User: How does a small protein grip a surface where lysines and arginines lie beside apolar patches and the exposed backbone of a loop? That is the problem this site on a DUF488 domain-containing protein poses for a 74-residue minibinder.

Target: MRGGRPQISVKRVYDKPARTDGARILVDRLWPRGLKKEQAQLDAWLRDVAPSNELRKWFHEQPEQWIGFRKRYLKELAEPEAAEALQELYTFAAQRRHMSLLFASKNVERNNATVLKDLLEGMRKPPTGTGPVKASARERKIRRMPRR

Starting binder: MEFYFDFDEPDDEDNEEDTLRISRSYLRMAEKSFELYKESGEDEEYYQGYLTILATSDNLFRIMLKLKERRLAQ

Predicted complex (target, then binder):
């Protein structure tokens, strides 16, 4: 029997590194404030897979716009440099038994790393009888992102 | 397989040309995932990645078609 499915975790980059983290991949565009590189113990820093600074700031100012953030982030991931970084992340996921996506945001449930985990796990989860819980009708509305 | 898509309608930021371009980018990513599946000796992880990315491409294509329908109805 092939081994179990690779495990993908999300973890704040400020939390203490642990052996159980597996491959440690930072998926933020900016280096986390106050974190020393020697202490981060990263296996990779995939800056190009992260949301643009504009999208990050927009969502920070409007955290209720989760569905809008996910949609806009998915569109950003289609750009050439982001798409190449996303492919590299898929390669990490296929090659490692365990990896942790690291992020700086205090919103541990709704951030870029959790979007990436969902994409990667959609690749790995078998069909179920219950399916995921859909977002509310209010959360399905998309607000226009301010242009720069 | 169940796909995690929270939306299925265009919004004010969407236009036909960009949505089609984005759908094609995901299709290209899906094709690469399929090649990795073949190169890996048919590792199921790459095949599931191919299916998920392909579904994302298909969803964006359907949104593009809705934008086209709205334009033609005007």
């Amino acid at each position: 029997m092939r081994g179990g499915r690779p495990q993908i975790s999300v973890k704040r980059v400020y939390d203490k590194p642990a052996r159980t983290d597996g491959a440690r991949i930072l998926v933020d565009r900016l280096w986390p404030r106050g974190l020393k590189k020697e202490q981060a113990q990263l296996d990779a820093w995939l800056r190009d897979v992260a949301p643009s600074n504009e999208l990050r700031k927009w969502f920070h100012e409007q955290p209720e716009q989760w569905i809008g953030f996910r949609k806009r982030y998915l569109k950003e991931l289609a750009e050439p440099e982001a798409a190449e970084a996303l492919q590299e992340l898929y390669t990490f996921a296929a090659q490692r038994r365990h990896m942790s996506l690291l992020f700086a945001s205090k919103n541990v449930e709704r951030n870029n790393a959790t979007v990436l985990k969902d994409l990667l796990e959609g690749m790995r989860k078998p069909p179920t009888g219950t399916g995921p819980v859909k977002a509310s009708a209010r959360e399905r509305k998309i607000r226009r992102m301010p242009r720069r | 397989m169940e796909f995690y898509f929270d939306f299925d309608e265009p919004d004010d930021e969407d236009n036909e040309e960009d949505t089609l371009r984005i759908s094609r980018s995901y299709l290209r990513m899906a094709e690469k995932s399929f090649e990795l599946y073949k190169e890996s000796g048919e590792d199921e992880e790459y095949y599931q990645g191919y299916l998920t990315i392909l579904a994302t491409s298909d969803n964006l294509f359907r949104i593009m078609l809705k934008l086209k329908e709205r334009r033609l109805a005007q």

Advisor: It has to pair charges, cover apolar surface and replace the hydrogen bonds that polar groups lose when water is displaced. All structures and binding outcomes here are computational predictions, not measurements. The starting binder is the running best until a variant beats it.

User: Is D6Y+I22W+K32S+E45W bad news for binding?

Advisor: Yes, it is predicted to be very bad news. In the starting binder, Asp6 forms a salt bridge with target Arg70, Ile22 rests against target Lys75 and Ala78, and Lys32 and Glu45 touch target Gln87 and Pro6, respectively. The variant removes that bridge and adds three bulky rings. It cannot be placed reliably on the target, and no single mutation can be blamed.

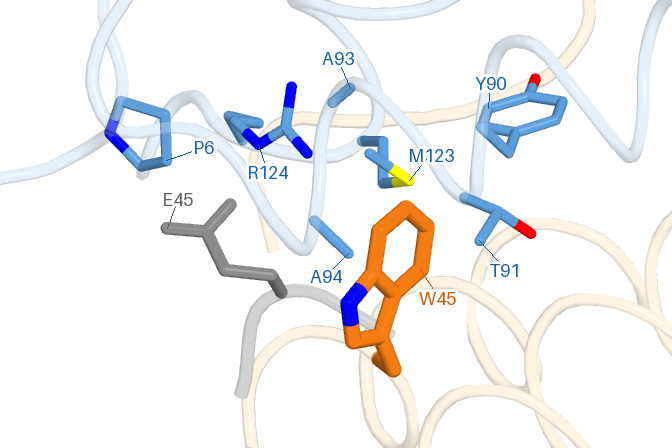
E45W is overlaid on the starting pose, with the old side chain gray, the new one orange and target residues, including Pro6, Tyr90 and Ala94, blue. These views use one predicted model apiece and draw its polar contacts as dashes; some don't hold up in repeat predictions, and the text doesn't count them.

User: Does T52F help or hurt?

Advisor: It hurts predicted binding badly. Thr52, on the binder's second helix, hydrogen-bonds to the backbone of target Gly122 and Met123. No dependable pose emerges for the variant, but phenylalanine lacks the hydroxyl and is probably too large to sit so close to that loop.

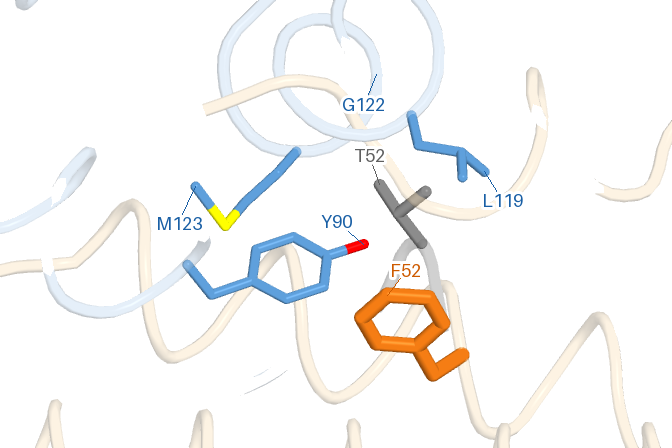
T52F is shown beside target Gly122 and Met123.

User: True or false: Y4F would outperform the running best.

Advisor: False, it is expected to underperform. Tyr4, in the binder's opening loop, only grazes target Arg70 and Lys125. Removing its hydroxyl leaves the placement uncertain, and such slight contacts do not explain the loss.

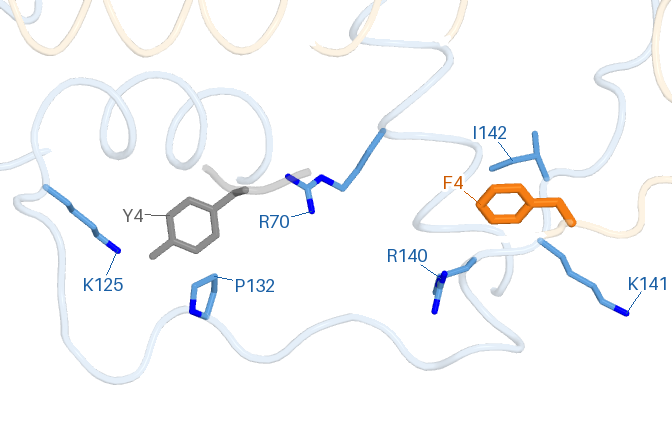
Y4F is shown with target Arg70, Lys125 and Pro132.

User: Is Y4L an upgrade over the running best?

Advisor: No, it is a predicted downgrade, again without a reliable pose. Neither an apolar ring nor a branched aliphatic chain replaces binder Tyr4, which suggests that hydrophobicity alone is not enough there.

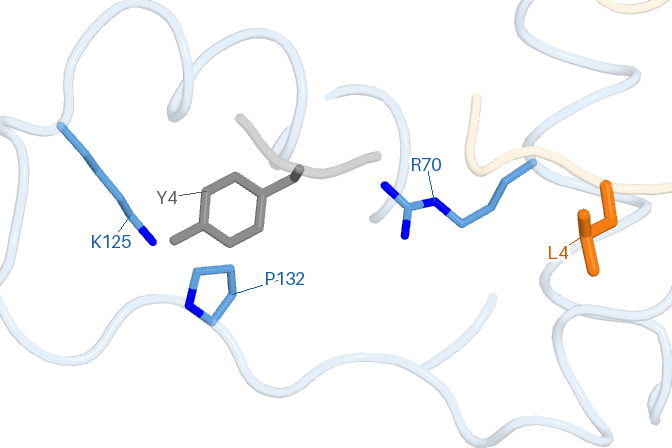
Y4L appears near target Arg70 and Lys125.

User: True or false: Y26R changes binding very little.

Advisor: False; modelled binding deteriorates sharply. Tyr26, on the binder's first helix, lies against target Leu74 and Ala78 and hydrogen-bonds to the Leu74 backbone. Arginine's contacts cannot be assigned, but it would bring a positive charge to an apolar patch flanked by lysines.

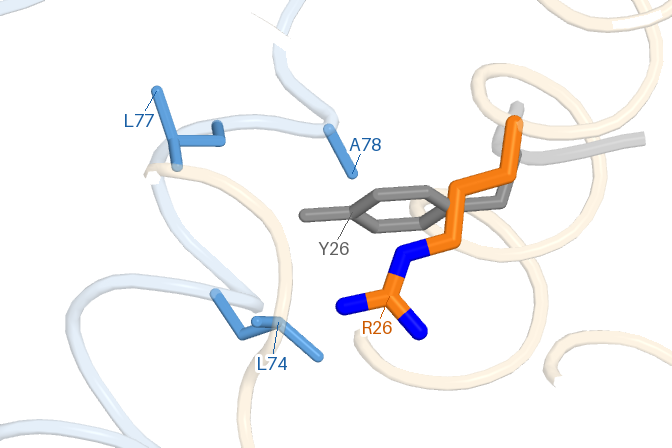
Y26R is drawn with target Leu74, Leu77 and Ala78.

User: Is Y26Q bad news for the binder?

Advisor: Yes, computed binding is far worse, with no trustworthy placement. Glutamine is neutral and can hydrogen-bond, so unwanted charge cannot explain both results at binder position 26. The likelier common cause is losing the ring, which covers apolar surface while positioning the hydroxyl.

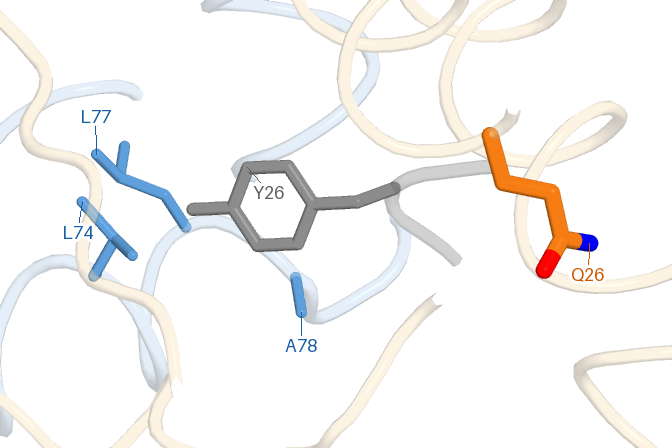
Y26Q is shown against target Leu74, Leu77 and Ala78.

User: Does I22Y+S25N+M29R+D43Y help or hurt?

Advisor: It hurts greatly in the prediction. Binder Ile22 and Ser25 meet target Ala78, the serine bonding to its backbone, while Met29 lies on target Ala83 and Gln87. Binder Asp43 has no steady partner. Larger side chains may crowd the first helix's contact face, but the pose is unresolved and the effects cannot be separated.

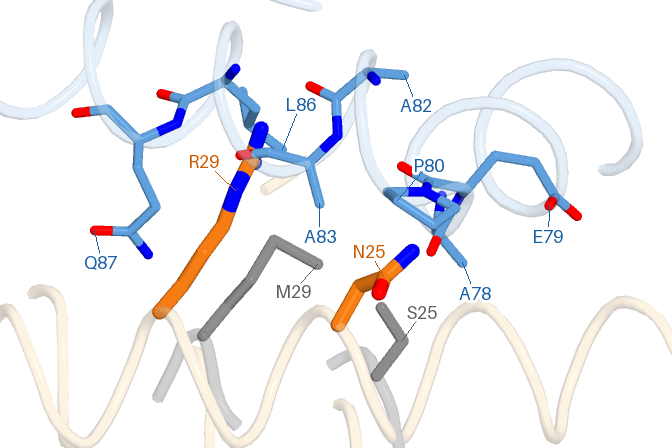
M29R and S25N are shown with target Ala78, Ala83 and Gln87.

User: True or false: G49A would outperform the running best.

Advisor: False, the two are predicted to tie. Gly49, on the binder's second helix, only brushes target Met123, whereas alanine reaches target Tyr90. The binder also shifts and its Asp6 loses the salt bridge to target Arg70, so gain and loss may cancel. Gly49 stays.

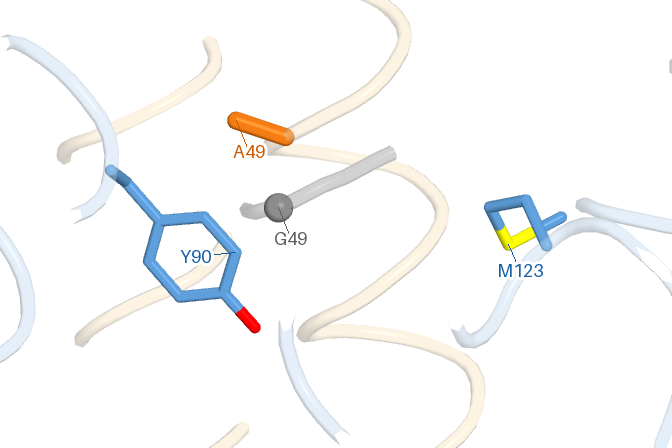
G49A appears with target Tyr90 and Met123.

User: Is E45M an upgrade?

Advisor: Yes, a large predicted upgrade. Glu45, on the binder's second helix, touches only target Pro6. With the pose shifted, methionine keeps that contact and adds target Tyr90, Ala93, Ala94 and Leu120. A neutral side chain plausibly suits this largely apolar area better than a carboxylate, which is costly to strip of water. This variant becomes the running best.

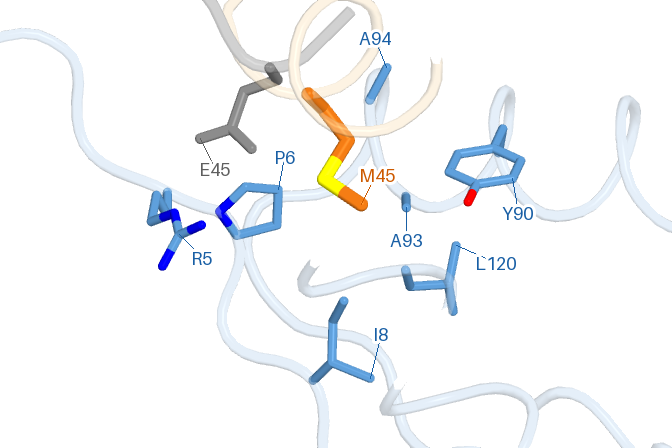
E45M is shown among target Pro6, Tyr90, Ala93, Ala94 and Leu120.

User: True or false: adding Q48Y to that running best changes binding very little.

Advisor: False; predicted binding falls steeply. Binder Gln48, a helical turn from Met45, rests against target Arg5. A rigid ring may not fit where the flexible amide does, though there is no reliable pose to confirm it.

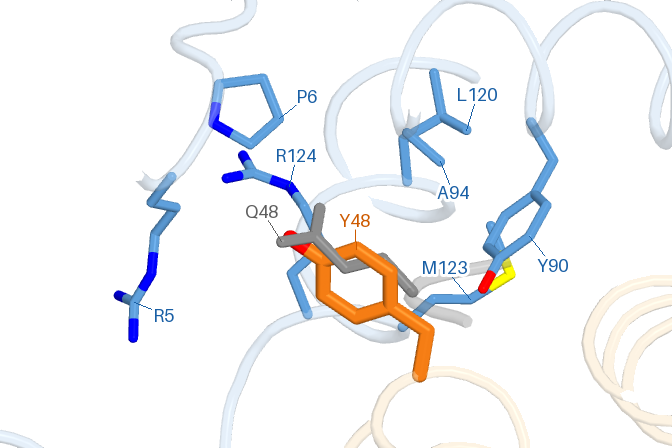
Q48Y is drawn with target Arg5, Pro6 and Leu120.

User: Is F3R+I22Y+M45E+Y46I bad news for binding?

Advisor: Yes, the expected loss is large, and the placement is uncertain. M45E undoes a favorable mutation, so it probably contributes. But the variant also replaces binder Tyr46, which covers target Tyr90, Thr91 and Ala94, along with Ile22 on the first helix and the lightly engaged Phe3.

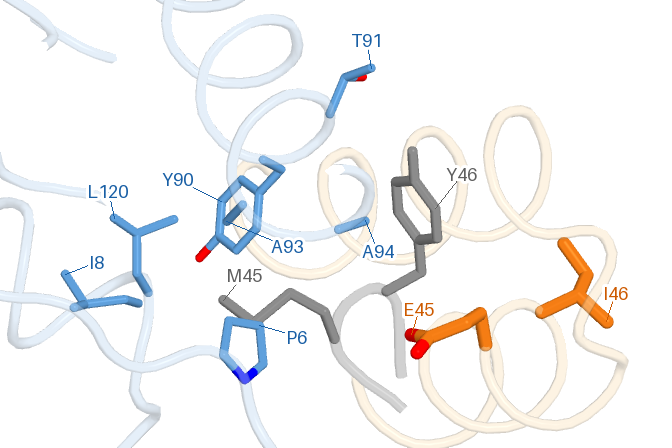
M45E and Y46I are shown near target Tyr90, Thr91 and Ala94.

User: Does F3N help or hurt?

Advisor: It hurts modelled binding. Binder Phe3 skims target Met123, and asparagine just skims target Arg124. As the pose shifts, binder Phe5 gains contact with target Asp118 and Met123, but Asp14 loses its bridge to target Lys71 and Met45 leaves target Leu120. The cost may therefore arise far from the mutation.

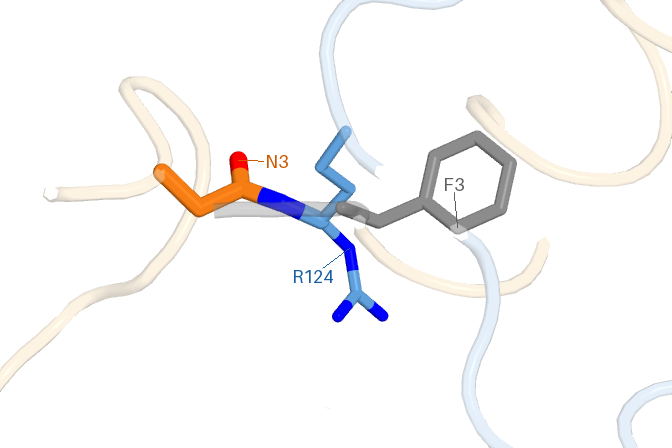
F3N appears beside target Arg124.

User: True or false: Y4T+D11E+D14E+D43K would outperform the running best.

Advisor: False, it is predicted to fall far short. Binder Asp11 and Asp14 pair with target Lys71, and Asp14 also with Lys75. Glutamates keep the charge but add length, which could misalign those bridges. The binder also gives up Tyr4, now against target Lys125, and reverses the charge at position 43 near target Ala94. Without a credible pose, the cause stays open.

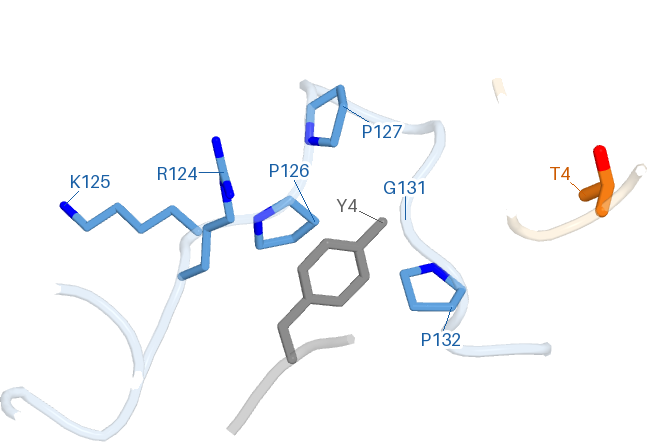
Y4T is shown with target Arg124, Lys125 and Pro126.

User: Is R21Y+I22E+Y26I+K32A an upgrade?

Advisor: No, it is a severe computed downgrade, with no settled placement. The binder's first helix loses the Arg21 salt bridge to target Glu79, the Ile22 and Tyr26 side chains around target Ala78, and the Lys32 chain against target Gln87. The single mutations make Tyr26 a suspect, but this variant does not isolate it.

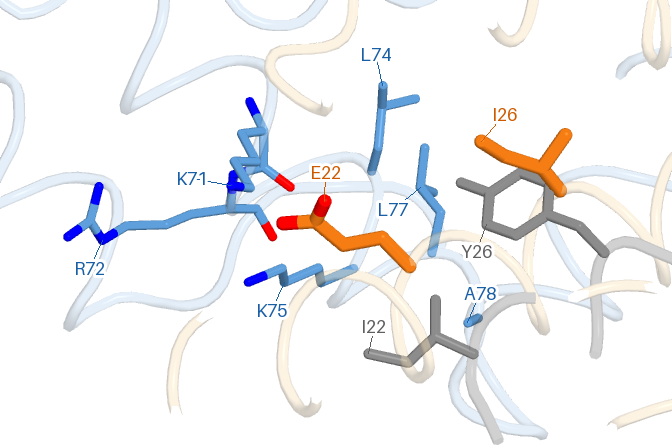
I22E and Y26I are drawn with target Leu74, Lys75 and Ala78.

User: True or false: M45N changes binding very little.

Advisor: False; predicted binding improves greatly. Binder Asn45 touches target Glu121 instead of methionine's apolar cluster, and the pose shifts. Binder Met1 gains target Arg124, Asp11 bridges to target Lys75, and Met29 reaches target Leu86. Meanwhile binder Asp14 loses its bridge to target Lys71, Tyr26 leaves target Ala78, and Met29 loses its backbone hydrogen bond to target Gln87.

These trades do not clearly explain so large a gain. Since both methionine and asparagine beat glutamate, shedding negative charge near target Glu121 may matter more than being hydrophobic. The running best now carries Asn45.

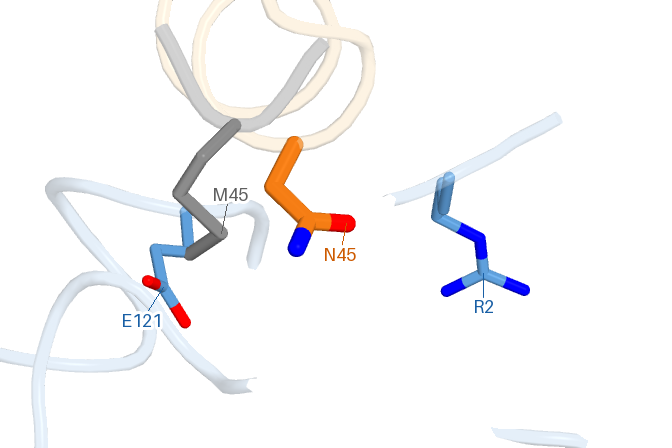
M45N is shown with target Arg2 and Glu121.

User: Is F5L+R21N+G49V+T52W bad news for binding?

Advisor: Yes, very bad news in the prediction. Binder Phe5 contacts target Arg70, Leu74 and Met123, Arg21 pairs with target Glu79, and Gly49 and Thr52 lie along the target stretch from Leu119 to Met123. The variant has no dependable pose. Crowding by tryptophan would agree with T52F, although any of the four mutations could contribute.

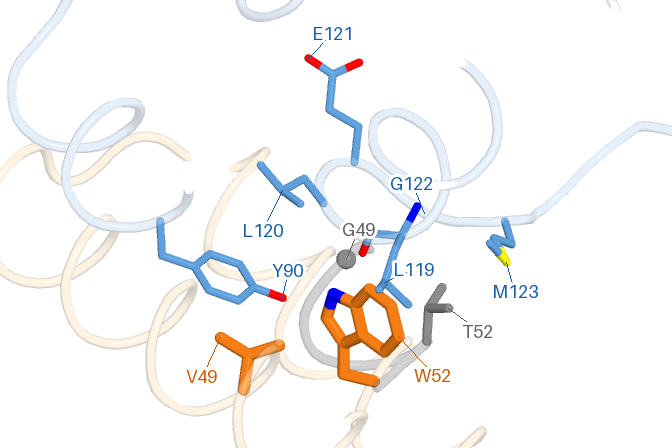
T52W and G49V appear beside target Tyr90 and Leu119 through Met123.

User: Does D43N+N45M+I53F+L60F help or hurt?

Advisor: It helps predicted binding. Two binder positions without steady partners gain them: Asn43, in the loop between the helices, hydrogen-bonds to the backbone of target Ala94, and Phe60, on the second helix, meets target Leu74 and Lys75. Binder Phe53 lies on target Leu86 and Tyr90, whereas isoleucine touches Leu119, and Met45 returns to its apolar cluster.

The pose shifts too. Among other trades, binder Asp14 regains its bridge to target Lys71 while Asp11 loses its bridge to Lys75. The rings plausibly cover more apolar surface, but no mutation earns the credit alone. All four pass into the running best.

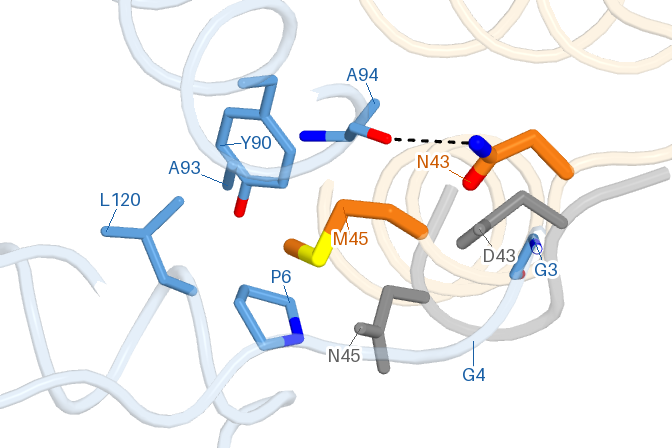
N45M and D43N are shown with target Tyr90, Ala93, Ala94 and Leu120.

User: True or false: M29I would outperform the running best.

Advisor: False, a tie is expected. On the binder's first helix, isoleucine keeps the contact with target Ala83 and the hydrogen bond from its own backbone to target Gln87. It adds packing against Gln87, while binder Asp6 parts from target Ile67. Either apolar side chain seems adequate, and Met29 stays.

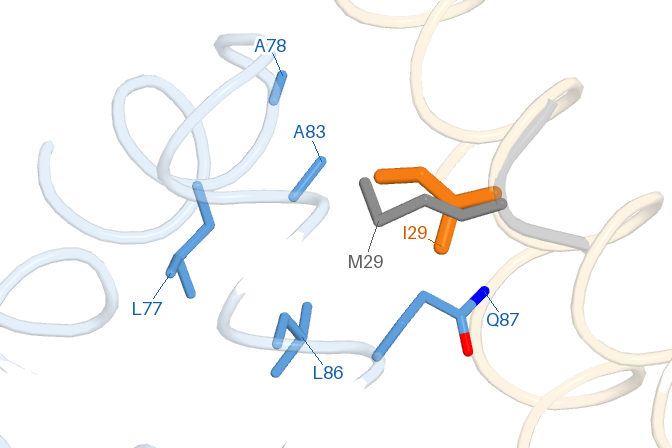
M29I is drawn with target Ala83, Leu86 and Gln87.

User: Which design is best overall?

Advisor: The one carrying D43N+E45M+I53F+L60F relative to the start. Its predicted binding is far better than the starting binder's, and its interface is modelled with confidence.

Its sequence: MEFYFDFDEPDDEDNEEDTLRISRSYLRMAEKSFELYKESGENEMYYQGYLTFLATSDNFFRIMLKLKERRLAQ

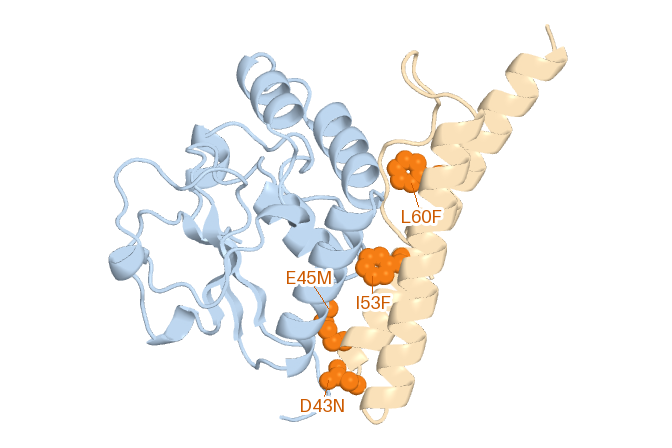
The whole final complex shows the target in pale blue and the binder in pale orange, with the side chains changed by D43N+E45M+I53F+L60F as orange spheres.

User: What does this target want from a binder?

Advisor: The predictions favor an acidic opening loop, with binder Asp6, Asp11, Glu13 and Asp14 facing target Arg70, Lys71, Arg72 and Lys75, and with Phe3 and Tyr4 retained. On the first helix they favor Tyr26, offering both ring and hydroxyl to target Leu74, and an apolar residue at 29. Binder Arg21, Ile22 and Ser25 also hold contacts, though none is varied alone.

On the second helix they favor modest polar side chains, Gln48 and Thr52, beside the target loop around Gly122, with glycine or alanine at 49. Position 45 does better neutral: asparagine wins the direct comparison, while methionine appears in the best combination, alongside Asn43, Phe53 and Phe60.

They disfavor glutamate at binder position 45, aromatic bulk at 48 or 52, and trading Tyr26 for a flexible polar side chain.